# A minibinder against the tail assembly chaperone

The target is the tail assembly chaperone: MLVKINGKKLHLTTFEVETTVKNVRACLKAQKVFAKLSIAINKVKDDDDQSILDVLTAQENLLDEEEKFLKKILHLSDAQVDKIEDSAPEDVSEFVTDLIGKILQVDDSKSDND

The starting minibinder: SLTRREQVLYTLIFNFPLLVERFVRDSLQAVFPDQADRLFAEYKSLDPREKLAMIMAILRAYYAWDAAGGRERARRNQ

The predicted pose of the binder on its target:
Amino acid sequence: MLVKINGKKLHLTTFEVETTVKNVRACLKAQKVFAKLSIAINKVKDDDDQSILDVLTAQENLLDEEEKFLKKILHLSDAQVDKIEDSAPEDVSEFVTDLIGKILQVDDSKSDND
Amino acid sequence: SLTRREQVLYTLIFNFPLLVERFVRDSLQAVFPDQADRLFAEYKSLDPREKLAMIMAILRAYYAWDAAGGRERARRNQ
Repeated sequence: MLVKINGKKLHLTTFEVETTVKNVRACLKAQKVFAKLSIAINKVKDDDDQSILDVLTAQENLLDEEEKFLKKILHLSDAQVDKIEDSAPEDVSEFVTDLIGKILQVDDSKSDND
Repeated sequence: SLTRREQVLYTLIFNFPLLVERFVRDSLQAVFPDQADRLFAEYKSLDPREKLAMIMAILRAYYAWDAAGGRERARRNQ
């Protein structure tokens, strides 16, 4: 099954992506990085320098992992990765979230999972 | 005059707004399950400074919930 995603907001092309096990596994790995950020947020305290560092580290890891995810799944060139680096973080994250939703087919309402 | 924690979380609201929304929704569902949908809708209507204030309140409630054994009780009841 092929899913289609428009990369115009990131100054990229339209891509077609197969919903293979390899690509599903990549999506699940990306979601684990989101979970790590949530864990770091829940532990953050003003009097704990390590907890502050952990949130900063989780943010950096998220940027890195989103870029690696897109490069791998969309087979991006170095020039295309440069366009991601020049994009707003929220636009990159929205694009990643949308692509994951399409590959995992989770844009359905909850009632469709009955 | 934001604290270091607030500065870091404020940056997240701008850079990763959808991921912060997932964090807020999941945290509200864990701590305030009966009110989570209403509180999440309220969160989405707030400006960034108001969102930060609500996140700080959620974190305070989450720490209290966890310290009282809430995570362990929720895990056992699922």

Every structure and outcome here reflects how a structure prediction model sees the interface, and none is a laboratory measurement.

## Around target N42

The first mutant carries S27Q, in helix 2 of the binder, and the modelled interaction gets much stronger. Binder S27 only grazes target N42, whereas Q27 forms a hydrogen bond with it. Glutamine is longer than serine and ends in an amide that can both donate and accept hydrogen bonds, so it probably spans a gap that the short hydroxyl side chain cannot. This mutant becomes the parent, the design on which further changes are made and against which they are judged.

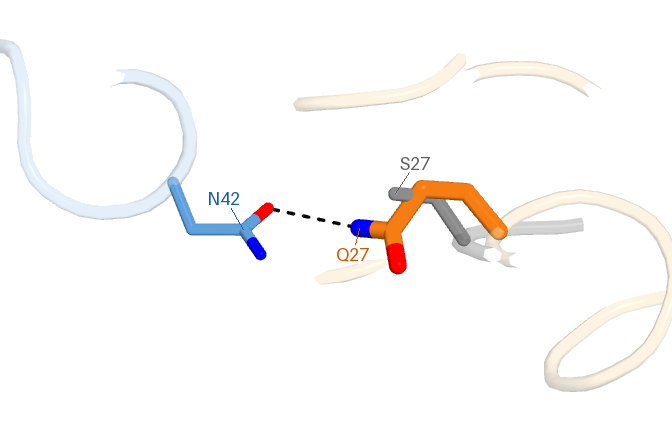
Binder change S27Q beside target N42, with the old side chain in gray, the new one in orange and the target residue in blue. Throughout, dashed lines are the polar contacts of just the one model drawn; the text counts only contacts that most of the models share.

With L59F, in binder helix 4, the predicted effect is strongly negative. Leucine and phenylalanine alike make only glancing contact with target I41 and N42, so the differences lie elsewhere. Binder L9 loses its packing against target I41, binder L19 leaves target L62, and binder F23 leaves target S38, although binder F16 gains target L37. The larger ring may shift how the binder's helices sit against the target. The parent keeps L59.

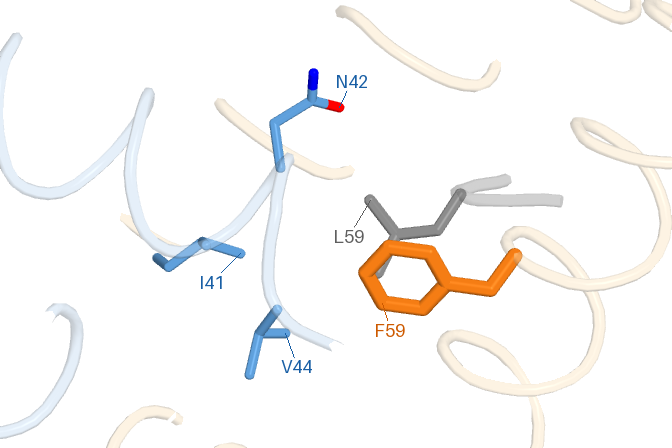
Binder change L59F with target I41, N42 and V44.

R22Q+Y63Q alters binder helices 2 and 4 together, and the modelled interaction gets stronger. Binder R22 brushes target F34 and T97, while Q22 has no lasting contact. Binder Y63 hydrogen-bonds to the target backbone in the starting design, but it holds no steady contact in this parent, and neither does Q63 in the mutant. The contacts therefore do not explain the gain, and neither change can be credited alone. Both are carried into the new parent.

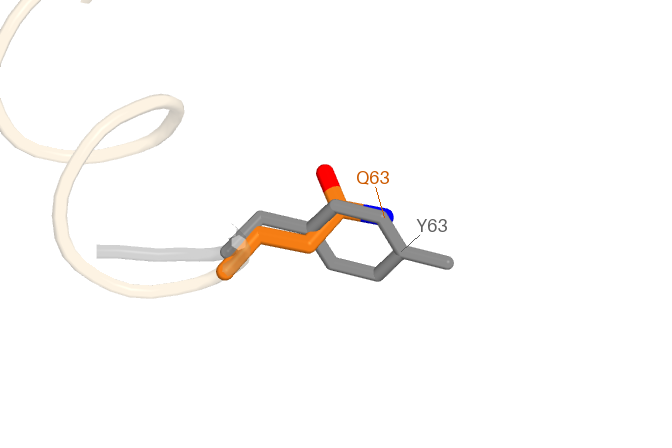
Binder change Y63Q, with no target residue near enough to be drawn.

## Helix 1, the loop after it and the target loop at D46

Next is R5A, near the start of binder helix 1, and its predicted effect is neutral. Binder R5 makes a salt bridge with target D46, hydrogen-bonds to the backbone of target V44 and lies against both residues. A5 gives up the salt bridge and the V44 contacts, but it keeps a backbone hydrogen bond to target D46 and packs against target D46 and I52. Binder N15 also gains a hydrogen bond to target Q59. The retained and new contacts may offset the losses, a reminder that a conspicuous salt bridge need not be essential. R5 stays in the parent.

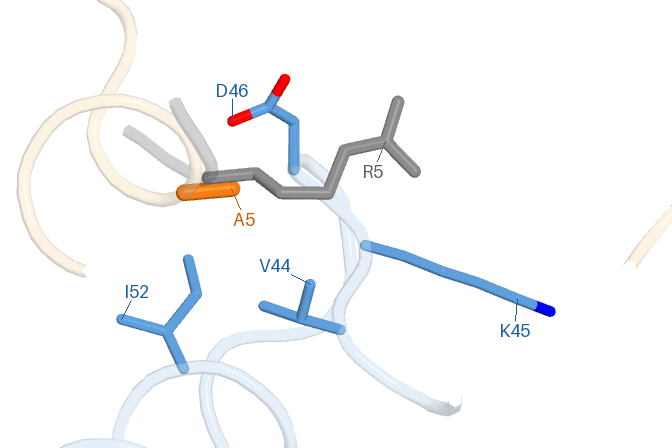
Binder change R5A with target V44, K45, D46 and I52.

N15M+L18M puts methionines at the end of binder helix 1 and near the start of helix 2, and the modelled interaction weakens. Like N15, binder M15 rests on target P89 and makes a backbone-to-backbone hydrogen bond with target E90. Binder M18 keeps the leucine's contact with target E94 and adds target T97, while binder R4 gains a hydrogen bond to the backbone of target D46. Nothing in these contacts accounts for the decline, which could come from either change or both. Neither is kept.

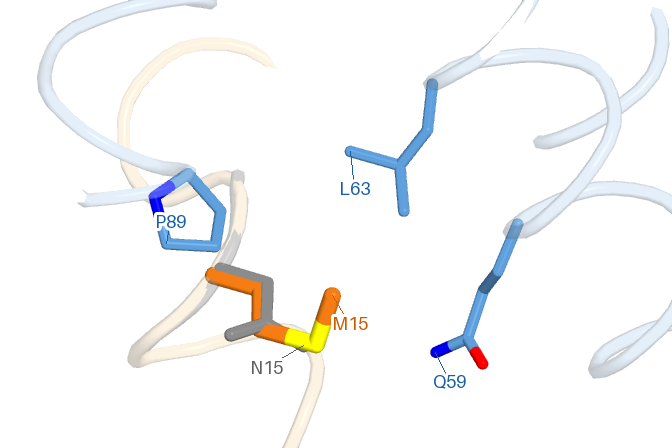
Binder change N15M with target Q59, L63 and P89.

For R4M, at the start of binder helix 1, the predicted effect is negative. In this parent, binder R4 forms a salt bridge with target D49, makes a backbone hydrogen bond to target D46 and lies against target I52. M4 retains only the I52 contact, though its binder neighbour R5 picks up packing against target K45. Methionine can imitate arginine's long nonpolar stem but lacks its charged tip, which plausibly matters beside this acidic stretch of the target. The parent is unchanged.

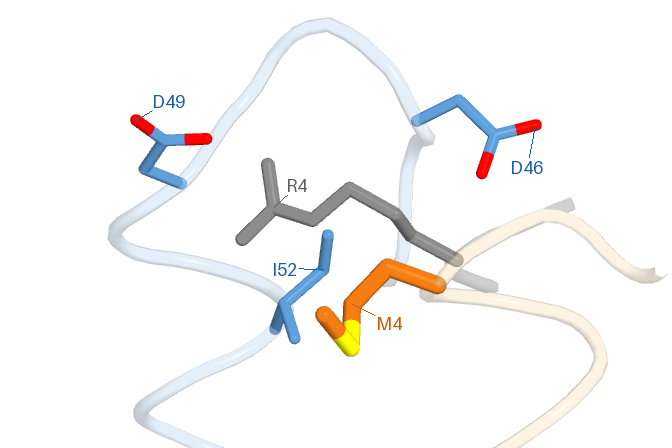
Binder change R4M with target D46, D49 and I52.

The mutant V8Y+N15M has both changes in binder helix 1, and its modelled interaction is much weaker. In the parent, binder V8 sits against target V55 and L56, and binder N15 meets target P89 and E90. The mutant cannot be placed reliably on the target, so there are no new contacts to read. A tyrosine may be too bulky for the hydrophobic spot that valine fills. However, N15M is also present in the weaker N15M+L18M mutant, and V8Y cannot take the blame alone. Both changes are dropped.

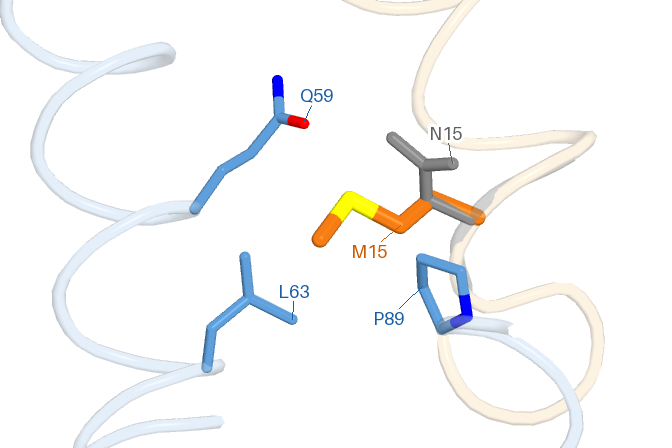
Binder change N15M, with the mutant laid onto the parent's pose, beside target Q59, L63 and P89.

F16N, in the loop between binder helices 1 and 2, has a strongly negative predicted effect. The ring of binder F16 lies across target Q59, L62 and L63, and N16 exchanges that packing for a hydrogen bond to target S93. The losses spread along helix 1: binder R5 loses its salt bridge with target D46, binder L12 leaves target L37, and binder N15 leaves target P89. One reading is that asparagine, in taking a new polar partner, draws the loop into a position that unsettles the rest of the interface. F16 remains.

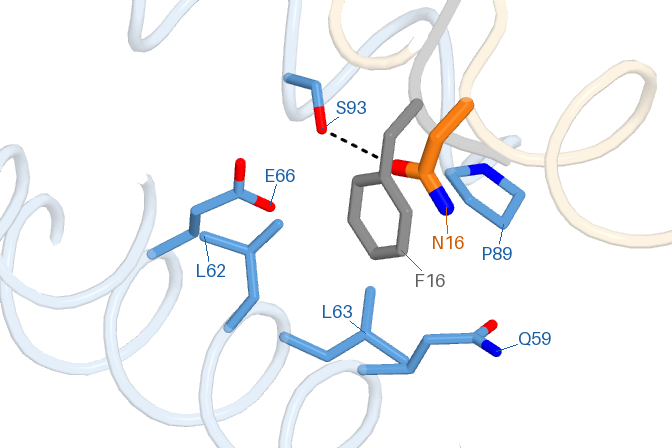
Binder change F16N with target Q59, L62, L63, E66, P89 and S93.

## Around target I41

When binder helix 2 takes the change F23T, the modelled interaction gets stronger. Binder F23 packs against target S38, I41 and N42. The smaller T23 still touches target I41 and now hydrogen-bonds to target S38. Threonine offers both a methyl group and a hydroxyl, which probably suits this partly polar surface better than an aromatic ring does.

Other contacts adjust as well. Binder L19 moves from target L62 to target L37, binder N15 gains a hydrogen bond to target Q59, and binder R5 gains packing against target K45, while binder L59 loses target I41. Some of the benefit may come from this wider settling. F23T joins the parent.

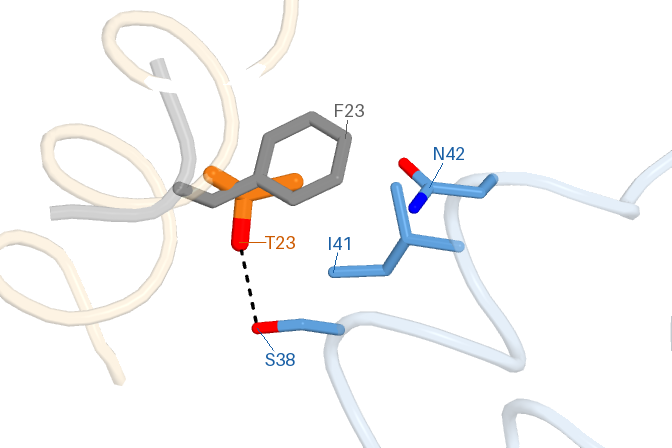
Binder change F23T with target S38, I41 and N42.

L12A, in binder helix 1, leaves the modelled interaction about as strong as before. Binder L12 packs against target I41 and Q59. A12 no longer reaches I41, but it stays against Q59 and makes a backbone hydrogen bond to it. Binder V8 gains contacts with target I52 and Q59, and binder L19 regains target L62. In exchange, binder T3 stops packing against target D46, binder R5 loses its hydrogen bond to target V44, and binder F16 leaves target S93. The interface seems to absorb the smaller side chain by trading contacts. The parent retains L12.

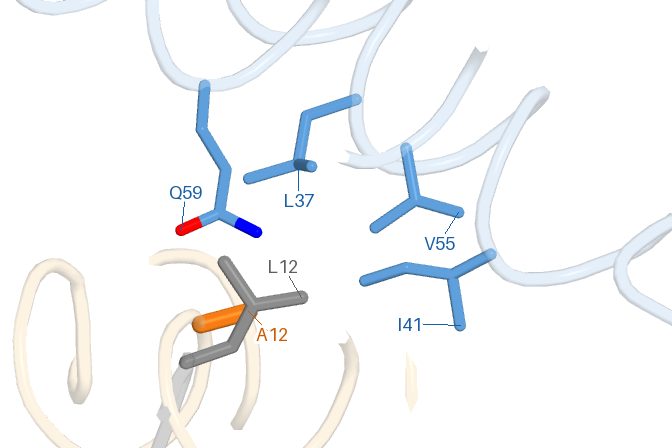
Binder change L12A with target L37, I41, V55 and Q59.

## The rim of the interface

The predicted effect of R4V, back at the start of binder helix 1, is strongly negative. In the current parent, binder R4 packs against target I52 without a steady salt bridge to target D49, so a broken salt bridge cannot be the explanation. V4 hardly reaches I52. Binder T3 loses both its hydrogen bond and its packing with target D46, and binder R5 loses its hydrogen bond to the backbone of target V44 while gaining contact with target I52. Together with R4M, this suggests that reach matters here as well as charge. Valine is short, branches close to the backbone and is less at home in a helix, so it may disturb this end of the binder. R4 is kept.

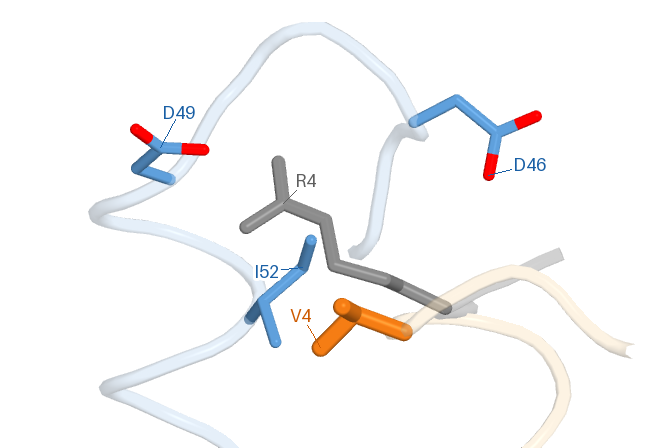
Binder change R4V with target D46, D49 and I52.

K44E reverses a charge in binder helix 3, with a neutral predicted effect. Neither binder K44 nor E44 makes a lasting contact with the target, which probably explains why so drastic a chemical change matters so little. It is not carried forward.

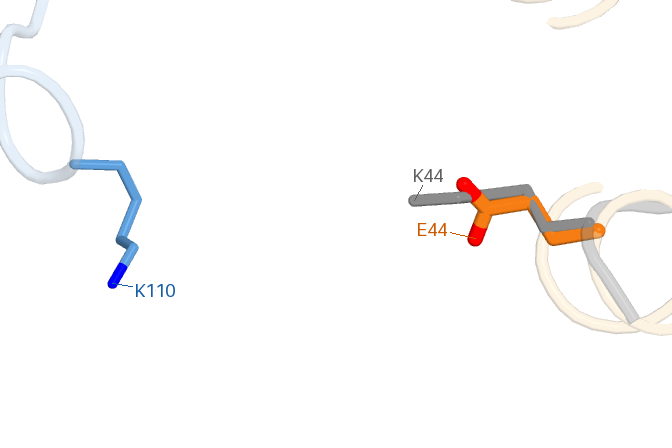
Binder change K44E with target K110.

In F14I+Q63L, which changes binder helices 1 and 4, the modelled interaction gets much weaker. Binder position 14 only skims target E90 with either side chain. Binder Q63, which had no steady contact when it was introduced, hydrogen-bonds in this parent to the backbone of target N42 and V44 and lies against target K45. L63 keeps the packing, but its side chain cannot form hydrogen bonds. Binder L9, N15 and L19 also lose their contacts with target I41, Q59 and L37, respectively, while binder L12 gains target V55. The lost bonds to the target backbone are a plausible cause, but F14I may contribute too. The parent takes neither change.

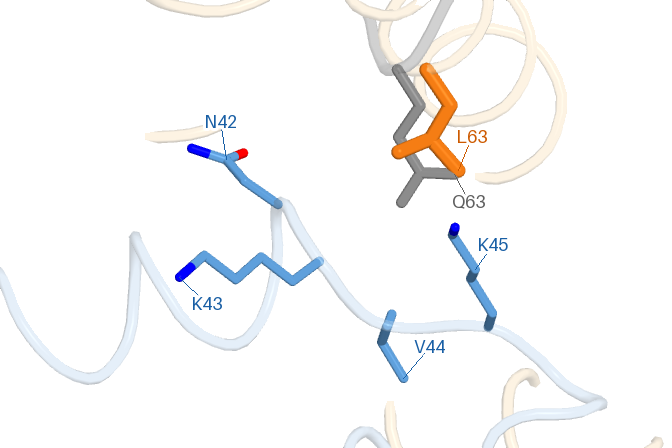
Binder change Q63L with target N42, K43, V44 and K45.

## In and beside the patch at target L37, Q59 and L62

F16S returns to the loop after binder helix 1, and the predicted effect is about neutral. Binder F16 packs against target Q59, L62, L63 and S93, whereas S16 makes only faint contact with target L62 and S93. Binder N15 also loses its hydrogen bonds to target Q59 and E90. The contacts do not explain why these losses cost so little. The result also cautions against blaming the F16N outcome simply on the missing ring. The difference may lie in asparagine itself or in the parent, which has since acquired T23. F16 stays.

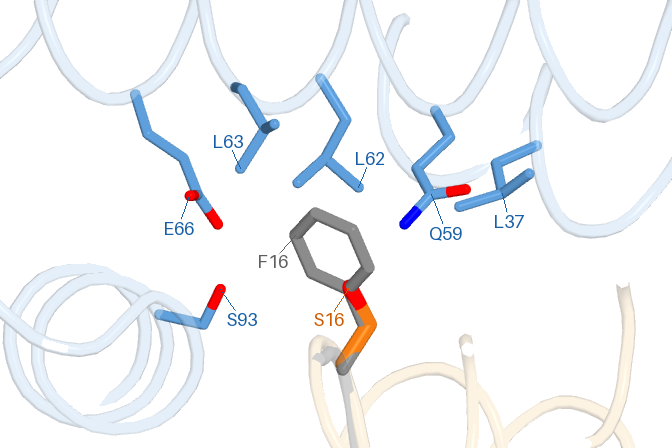
Binder change F16S with target L37, Q59, L62, L63, E66 and S93.

With F14W, in binder helix 1, the modelled interaction gets weaker. Tryptophan, like phenylalanine, only grazes target E90, and the visible loss is a distant one, between binder R4 and target I52. The larger ring may alter the binder's own packing, but the local contacts offer no explanation. The parent keeps F14.

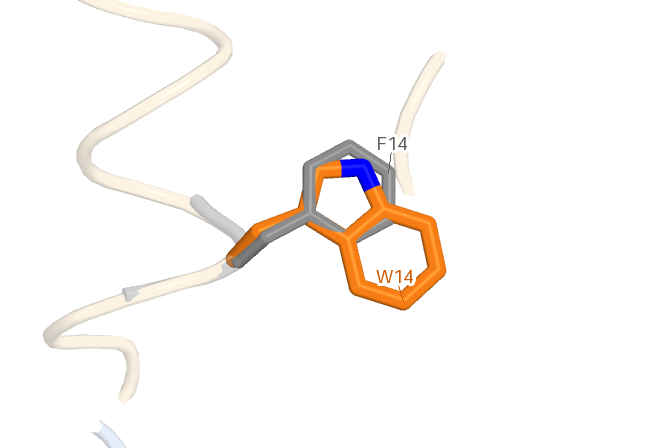
Binder change F14W, with no target residue close enough to be shown.

L19I, in binder helix 2, makes no appreciable difference to the modelled interaction. Both side chains sit against target F34 and L37, and I19 also reaches target L62. Meanwhile, binder N15 loses its hydrogen bond to target Q59, and binder F16 loses contact with target S93. This hydrophobic patch appears to accept either isomer, with the gains and losses roughly cancelling. L19 is retained.

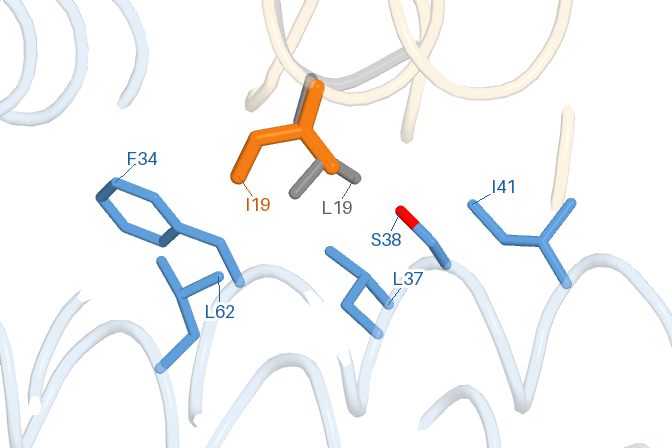
Binder change L19I with target F34, L37, S38, I41 and L62.

For L12R, in binder helix 1, the predicted effect is strongly negative. Binder L12 lies against target I41 and Q59, but the mutant has no dependable placement from which to read contacts. Since alanine is tolerated here, losing leucine's packing is unlikely to be the main problem. More probably, a long, charged side chain cannot be accommodated in these largely hydrophobic surroundings. The change is discarded.

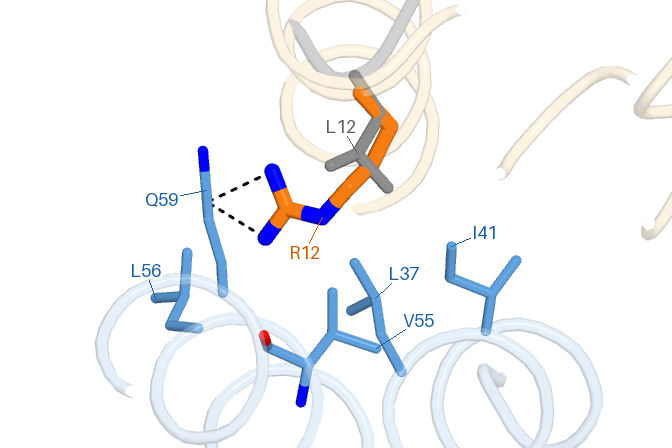
Binder change L12R with target L37, I41, V55, L56 and Q59.

## Helix 2 opposite target N42

Q27N shortens a side chain in binder helix 2, and the modelled interaction holds about level. Binder N27 hydrogen-bonds to target N42, as Q27 does. Nearby, target I41 loses contact with binder T23 and gains it with binder L59. Either amide appears able to reach its partner, with a little adjustment among the neighbours. The parent keeps Q27.

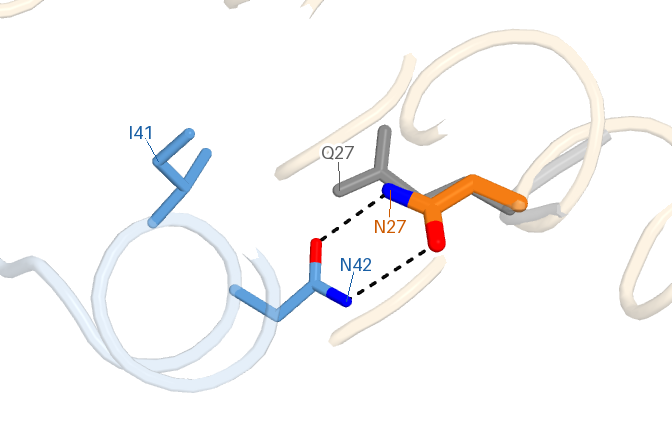
Binder change Q27N with target I41 and N42.

Q27M, at the same binder position, has a negative predicted effect. M27 rests against target N42 but does not make the hydrogen bond that Q27 does. Methionine is about as long as glutamine, so reach alone seems insufficient. Across serine, glutamine, asparagine and methionine, the better predictions go with the side chains that hydrogen-bond to target N42. Q27 remains.

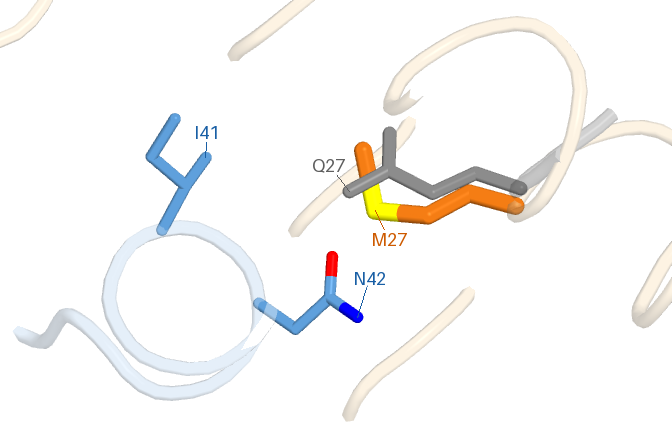
Binder change Q27M with target I41 and N42.

## The whole interface

The best design in the series carries R22Q+F23T+S27Q+Y63Q. Its modelled interaction is much stronger than that of the starting design, and its interface is predicted with confidence.

Its sequence is: SLTRREQVLYTLIFNFPLLVEQTVRDQLQAVFPDQADRLFAEYKSLDPREKLAMIMAILRAYQAWDAAGGRERARRNQ

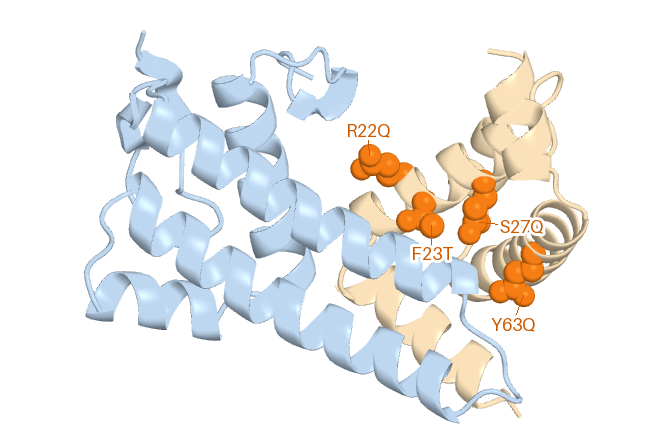
The whole final complex, with the target in pale blue, the binder in pale orange and the side chains that differ from the start as orange spheres.

Along the target stretch from S38 to V44, the predictions favor polar side chains that can reach a hydrogen-bonding partner. The clearest cases are an amide at binder position 27, facing target N42, and threonine at binder position 23, facing target S38 and I41. Binder Q63 bonds to the target backbone and fits the pattern, although its contribution is never isolated.

At the target's D46 loop and I52, the predictions favor a long arginine at binder position 4 over methionine and especially valine. Binder T3 and R5 also hold this loop, though alanine can replace R5. Binder V8, L9, L12, F16 and L19 cover the hydrophobic surface of the target's helices, with some latitude: alanine at 12, serine at 16 and isoleucine at 19 are each tolerated separately in the best design.

The predictions argue against arginine at binder position 12, larger rings at 14 and 59, methionine at 27 and, at least alongside binder F23, asparagine at 16. They also disfavor N15M+L18M, V8Y+N15M and F14I+Q63L as pairs. Overall, they favor a binder that covers the target's hydrophobic surface without added bulk or charge and meets the polar groups beside it with well-placed hydrogen bonds.